# Substitutions in a minibinder for a Leuconostoc helicase domain

The target is a Helicase/UvrB N-terminal domain-containing protein from Leuconostoc, and the sequence may represent just one domain. The site includes two target strands, F100–Y105 and L130–S135, with neighbouring loops and helices.

Target sequence: MNSLKEMLENDERFAKNKVSDEELQAWREKVEREDQERVRQALFNNRARIYKRDSVWGTSGEQTFTFQKWNPKVQPNQKLAHDIWKKSAEITKRMFDSNFNVLFYGEAGTGKTAMVLAIIDALKQHSNKLSMFVSVMDLRELIMYDFNDNEAAIKIKTLSDQCVKLMC

Starting binder, 67 residues: SEAAEPRIYRLNGSDGGYITFMLAVDPDMDEEDREVLELFLRRVLKMDDEEVEEIMDDVAEEIEESE

Folding the sequences together gives this model.
């Protein structure tokens, strides 16, 4: 029984051409979801870029650092470096489920900047949370040397108002 | 004085949505640095007066004590 009708029904080209209204609607919805996700990701990436640009960096300028790049074995005090790594990971885990701001108080060379940068990276990568780094000494220089009546206030207001909810 | 891990303060204030500020301050903070930190806590984080005073007192105490 090799009817022409049976042969055509077994041809995947013809099977692919029989798109039901339900399949067409599902395809449209898939494309729409994919487009919306692309837009959402682009907005998030742009906001992340702006937050990093508008962060108040120390004398080294904009920096990146990650938990993966942290190697206590190459530090002068390996135990301290490892303990700071562990403390940073603990803080990051608590911040996955809670939104709070953090003040890091400590001397230069104690790993403060490495802590902050690793935490910021991990929050961005694993929970879509954006953070700004603010060196208080460098913020003072910005305020002190930017004497236009409102430029420093505009920066502070922008920081306060940049809590844009990109998440849907 | 000792070489110590950074001290970490959780700052409670108005919910800023997805933004989290990571403030860094050194023990060499002078009076102008204190004023800037306090301004940030009040204006950017919108913390209430009691919380700001607690944080500022803790930071000032650490600076002035023999550590």
């Amino acid at each position: 029984m090799n009817s022409l009708k049976e042969m055509l029904e077994n041809d995947e080209r013809f099977a692919k051409n029989k798109v039901s209204d339900e399949e067409l609607q599902a395809w449209r919805e898939k494309v729409e979801r994919e487009d919306q996700e692309r837009v959402r990701q682009a907005l998030f990436n742009n906001r992340a870029r702006i937050y990093k640009r508008d962060s108040v960096w120390g004398t080294s300028g904009e920096q990146t650092f990650t938990f993966q790049k942290w190697n206590p074995k190459v530090q002068p005090n390996q135990k301290l470096a490892h303990d700071i790594w562990k403390k940073s990971a603990e803080i990051t885990k608590r911040m996955f489920d809670s939104n709070f701001n953090v003040l890091f108080y400590g001397e230069a060379g104690t790993g403060k900047t490495a802590m902050v940068l690793a935490i910021i990276d991990a929050l961005k990568q694993h929970s879509n949370k954006l953070s700004m780094f603010v060196s208080v000494m460098d913020l003072r220089e910005l305020i002190m040397y930017d004497f236009n009546d409102n430029e420093a206030a505009i920066k502070i207001k922008t920081l306060s108002d940049q809590c844009v909810k990109l998440m849907c | 004085s000792e070489a110590a891990e950074p001290r970490i303060y959780r700052l409670n204030g108005s919910d800023g949505g997805y933004i989290t500020f990571m403030l860094a301050v050194d023990p060499d903070m002078d009076e102008e640095d204190r004023e800037v930190l306090e301004l940030f806590l009040r204006r950017v984080l919108k913390m209430d007066d009691e919380e700001v005073e607690e944080i500022m007192d803790d930071v000032a105490e650490e600076i002035e004590e023999s550590e």

All structures and binding effects here are predicted, not measured. Each candidate is built from and compared with the working design, the best so far, and replaces it only if predicted to bind better.

## 1. T20→P and L23→F

Problem: Both positions lie in the binder's second strand. T20 bonds to the backbone at target L130 and M132, and L23 at V102 and F104. Is the candidate with T20→P and L23→F predicted to bind more or less avidly?

Solution: Less avidly. No reliable pose emerges, so contacts cannot explain the loss, and neither substitution can be blamed alone.

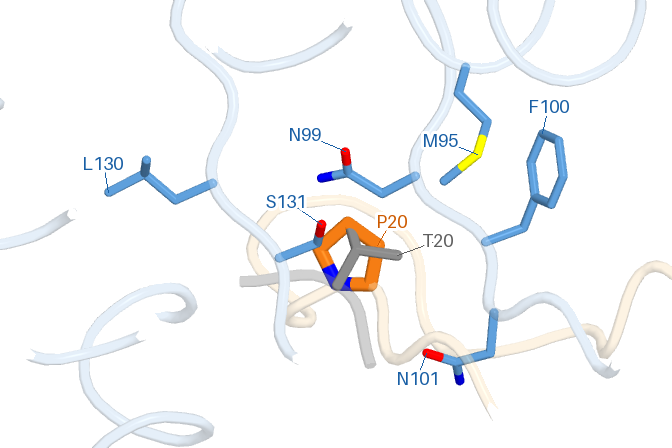
T20→P near target M95, L130 and S131, with the old side chain gray, the new one orange and target residues blue. In every panel, a dashed line is a polar contact in that particular model; some don't hold up in repeat predictions, and the text doesn't count them.

## 2. R10→E and A24→V

Problem: In the binder's first strand, R10 touches target F100; in its second, A24 touches target K112 and F133. Do R10→E and A24→V strengthen predicted binding?

Solution: Yes, and both join the working design. E10 forms a salt bridge with target R94, while V24 reaches V116 and S135. Complementary charge and fuller nonpolar packing may both help, but their contributions cannot be separated.

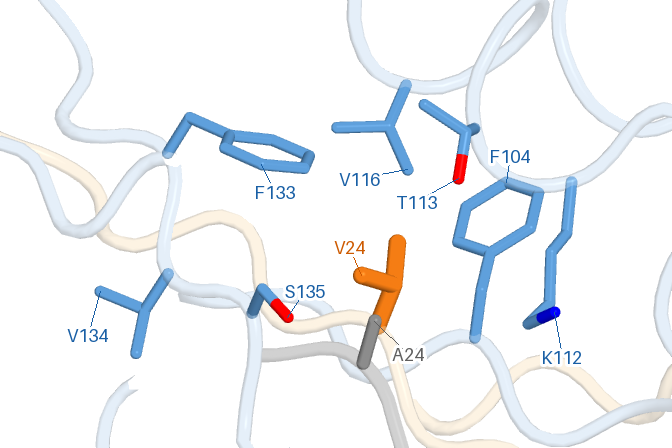
A24→V near target V116, F133 and S135.

## 3. P27→G

Problem: Binder loop residue P27 rests against target Y105, G106 and E107. Say we introduce P27→G. Predicted gain, loss, or no real change?

Solution: Gain, and it is carried forward. G27 forms a backbone hydrogen bond with target G106, while binder V25 loses its own. Glycine's flexibility and amide hydrogen probably let the loop fit better.

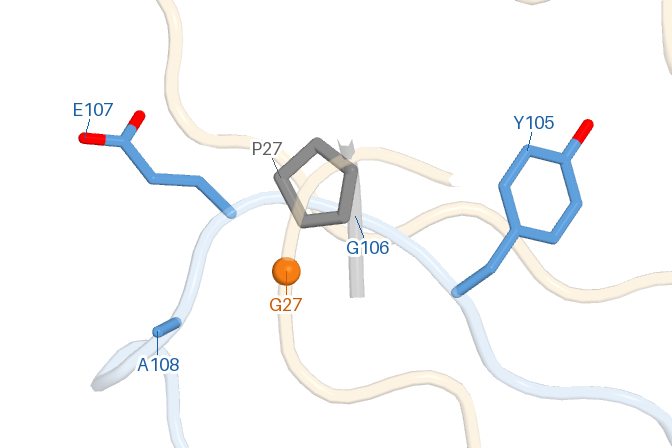
P27→G beside target Y105–A108.

## 4. Y9→K

Problem: Y9, in the binder's first strand, touches target L103 and pairs with its backbone. How avidly is the Y9→K candidate expected to bind, relative to the working design?

Solution: About equally avidly. K9 keeps both interactions, suggesting that the aromatic ring is dispensable.

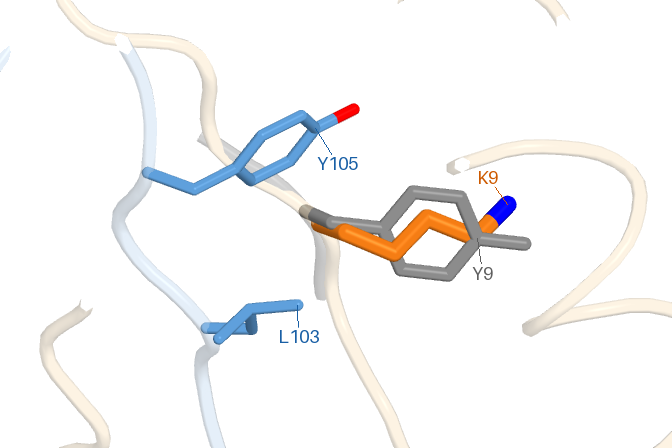
Y9→K near target L103 and Y105.

## 5. A4→D

Problem: A4, in the binder's opening loop, only grazes target L80, E107 and T110. Does A4→D strengthen predicted binding?

Solution: No, it stays about the same. D4 is equally peripheral, so its charge probably has little to act on.

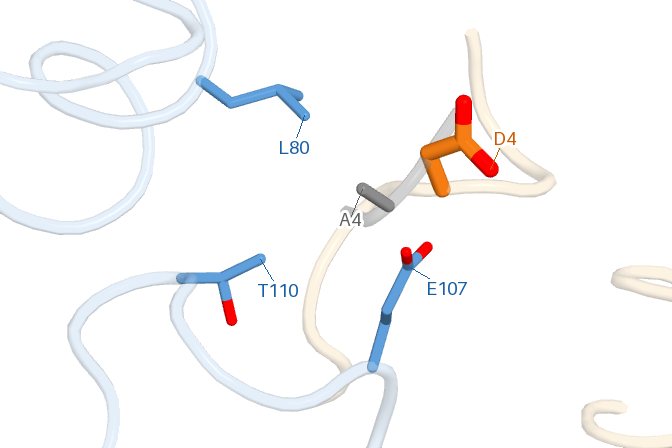
A4→D near target L80, E107 and T110.

## 6. E10→P and E62→F

Problem: Binder E10 forms the salt bridge with target R94, and E62, in the binder's second helix, hydrogen-bonds to target Y105. With E10→P and E62→F, is the prediction gain, loss, or no real change?

Solution: Loss. P10 still touches target F100 but loses the bridge, and F62 trades its hydrogen bond for packing on Y105 and G106. Either lost polar interaction could be responsible.

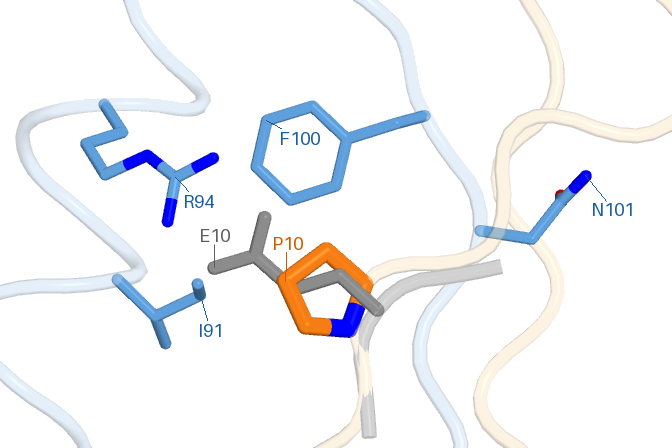
E10→P near target R94 and F100.

## 7. E32→L

Problem: E32, in the binder's first helix, touches target R140 and M144 and hydrogen-bonds to Y145. Should the E32→L candidate bind more or less avidly in the model?

Solution: About equally avidly. L32 retains only the R140 contact, so the others appear to add little.

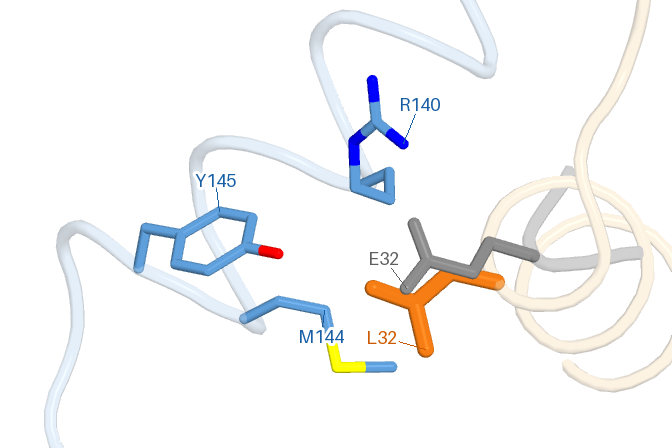
E32→L near target R140, M144 and Y145.

## 8. M22→E and V24→T

Problem: In the binder's second strand, M22 nestles among target V102, V116, I119 and I120, while V24 touches V116 and F133. Do M22→E and V24→T strengthen predicted binding?

Solution: No, it becomes far weaker, and no dependable pose remains. Burying a charge and a hydroxyl among nonpolar side chains is probably costly, though neither is tested alone.

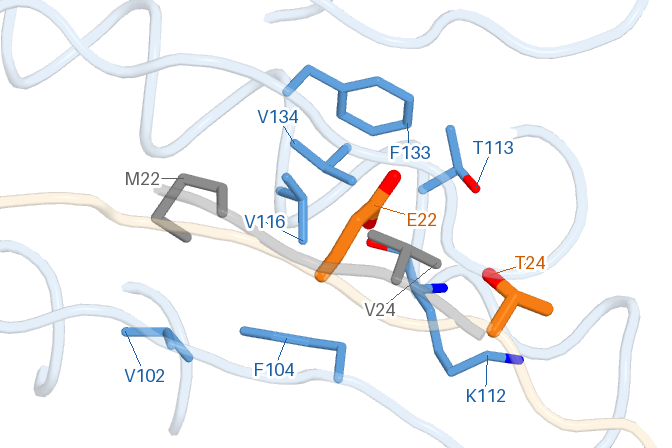
M22→E and V24→T, superposed on the earlier pose, near target V102, V116 and F133.

## 9. S1→E

Problem: S1, the binder's first residue, has no lasting contact with the target. Say we introduce S1→E. Predicted gain, loss, or no real change?

Solution: No real change. E1 finds no steady partner either.

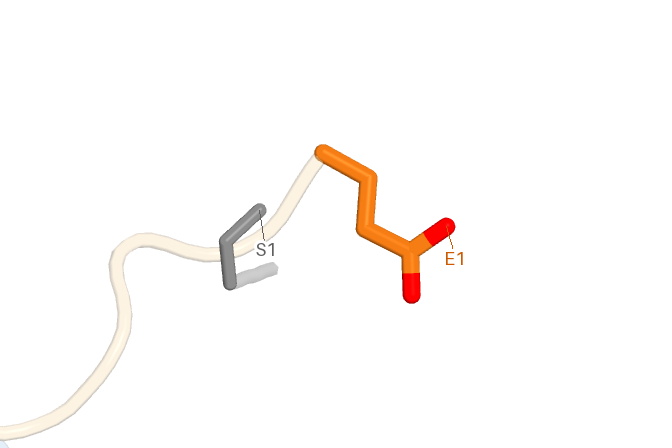
S1→E, with the old binder superposed on the new pose and no target residue close enough to draw.

## 10. I19→P

Problem: I19, in the loop before the binder's second strand, touches target Y51, M132 and C163. Is the I19→P candidate predicted to bind more or less avidly?

Solution: More avidly, so it becomes the working design. P19 keeps target Y51 and M132 and exchanges C163 for Q162. That swap explains little; proline may instead steady the entry into the strand.

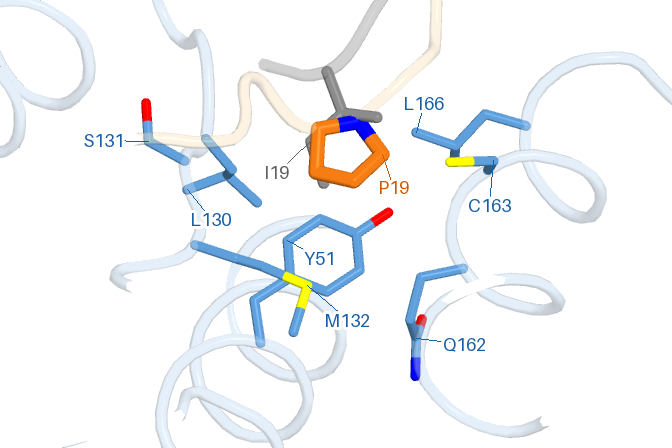
I19→P near target Y51, M132, Q162 and C163.

## 11. P6→M

Problem: P6, just before the binder's first strand, sits against target I84, T110, K112 and M115. Does P6→M strengthen predicted binding?

Solution: No, it weakens. The binder adopts a different pose, with M6 merely brushing target V136. The compact, rigid ring may help seat this segment.

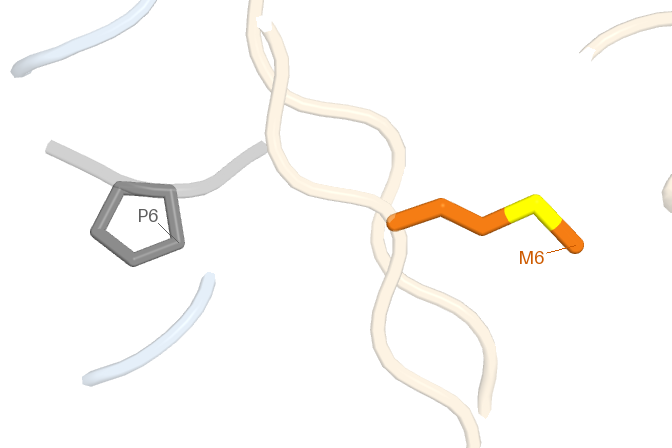
P6→M, with the old binder superposed on the new pose and no target residue close enough to draw.

## 12. T20→P and F21→R

Problem: Binder strand residue T20 pairs with target L130 and M132, and F21 lies against target N101, M132, L159 and C163. With T20→P and F21→R, is the prediction gain, loss, or no real change?

Solution: No real change. P20 loses the L130 bond but keeps M132. R21 gives up the ring's packing and hydrogen-bonds to the backbone of target L159, possibly compensating. Proline is thus tolerated here, which casts suspicion on L23→F in candidate 1, although the surrounding sequence differs.

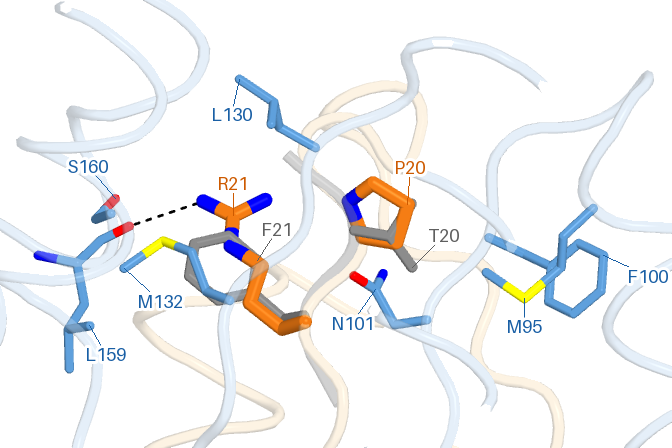
T20→P and F21→R near target L130, M132 and L159.

## 13. V25→R and G27→E

Problem: V25, ending the binder's second strand, pairs with target F104 and touches Y105 and V136; binder G27 bonds to target G106. Is the candidate with V25→R and G27→E expected to bind more or less avidly?

Solution: Less avidly. R25 makes only glancing contacts, and E27 shifts to target E107 and A108. Both original backbone bonds disappear, suggesting that long, charged side chains fit poorly at one or both positions.

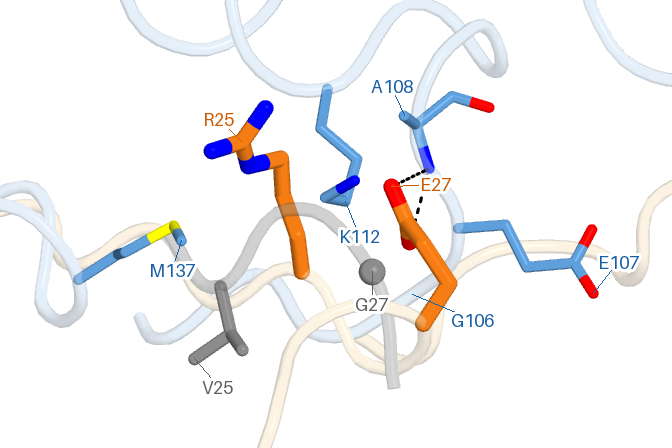
V25→R and G27→E near target G106, E107 and A108, with the old binder superposed on the new pose.

## 14. M29→L

Problem: Binder loop residue M29 leans on target Y105. Does M29→L strengthen predicted binding?

Solution: No, it stays about the same. L29 touches the same ring, so either nonpolar side chain seems adequate.

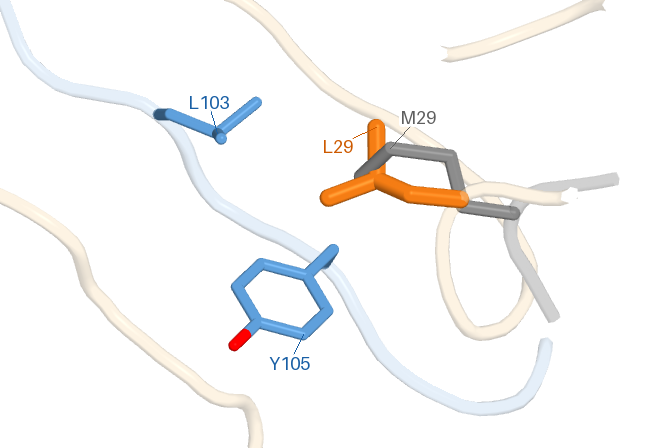
M29→L near target L103 and Y105.

## 15. L23→Q and E32→A

Problem: Binder strand residue L23 touches target L103 and V136, and helix residue E32 now forms a salt bridge with target R140. Say we introduce L23→Q and E32→A. Predicted gain, loss, or no real change?

Solution: A large loss. Q23 turns toward target K112 and T113 and takes over backbone pairing with V134 and V136, suggesting that the strand has slipped by one residue. A32 loses the bridge. Since E32→L was tolerated, the polar residue at 23 is the likelier cause, though it is not isolated.

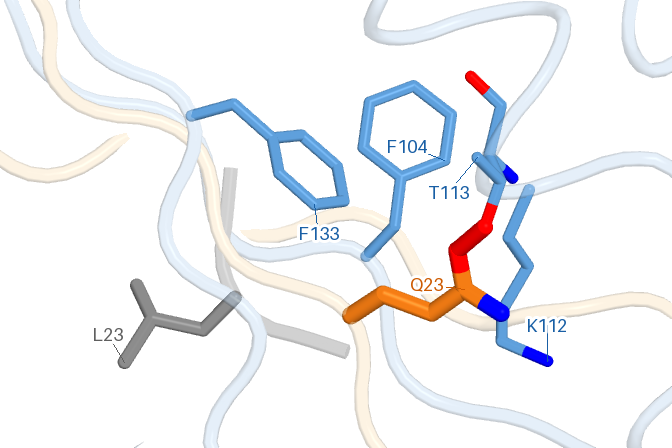
L23→Q near target K112 and T113, with the old binder superposed on the new pose.

## 16. K46→W

Problem: Binder loop residue K46 hydrogen-bonds to target S160. Is the K46→W candidate predicted to bind more or less avidly?

Solution: About equally avidly. W46 keeps that bond and adds contact with target V164 and K165, which apparently contributes little.

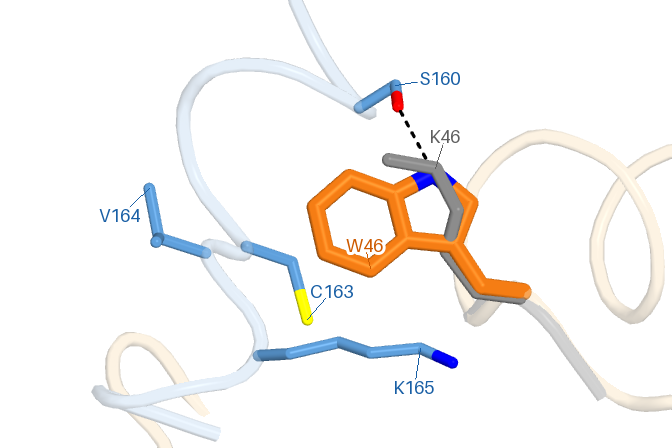
K46→W near target S160, V164 and K165.

## What this target wants from a binder

The best design carries R10→E, I19→P, A24→V and P27→G, and is predicted to bind far better than the starting binder, with a confidently modelled interface.

Final sequence: SEAAEPRIYELNGSDGGYPTFMLVVDGDMDEEDREVLELFLRRVLKMDDEEVEEIMDDVAEEIEESE

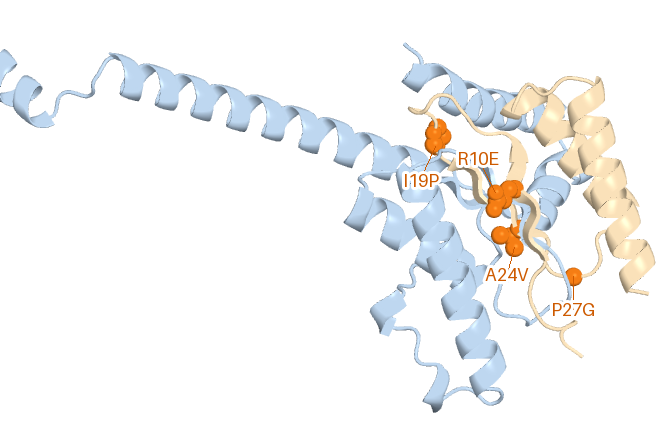
The final complex, with the target pale blue, the binder pale orange and side chains that differ from the start as orange spheres.

The predictions favor an interface built on backbone pairing. Binder residues 7–11 run along target N101–Y105, and residues 20–25 bond to both target strands. The core suits nonpolar side chains: M22 and V24 toward target V116, and L23 and V25 toward V136.

Around that core, the predictions favor proline at binder positions 6 and 19, glycine at 27, and glutamate at 10 facing target R94, although E10 and V24 were only gained together. Binder positions 1, 4, 9, 29, 32 and 46 tolerate the single substitutions tried, without benefit.

The predictions argue against polar or charged side chains at binder positions 22–25, and possibly extra bulk at 23, though this evidence comes from paired substitutions. Added contacts alone do not ensure a predicted gain, and keeping the strands in register appears to matter more.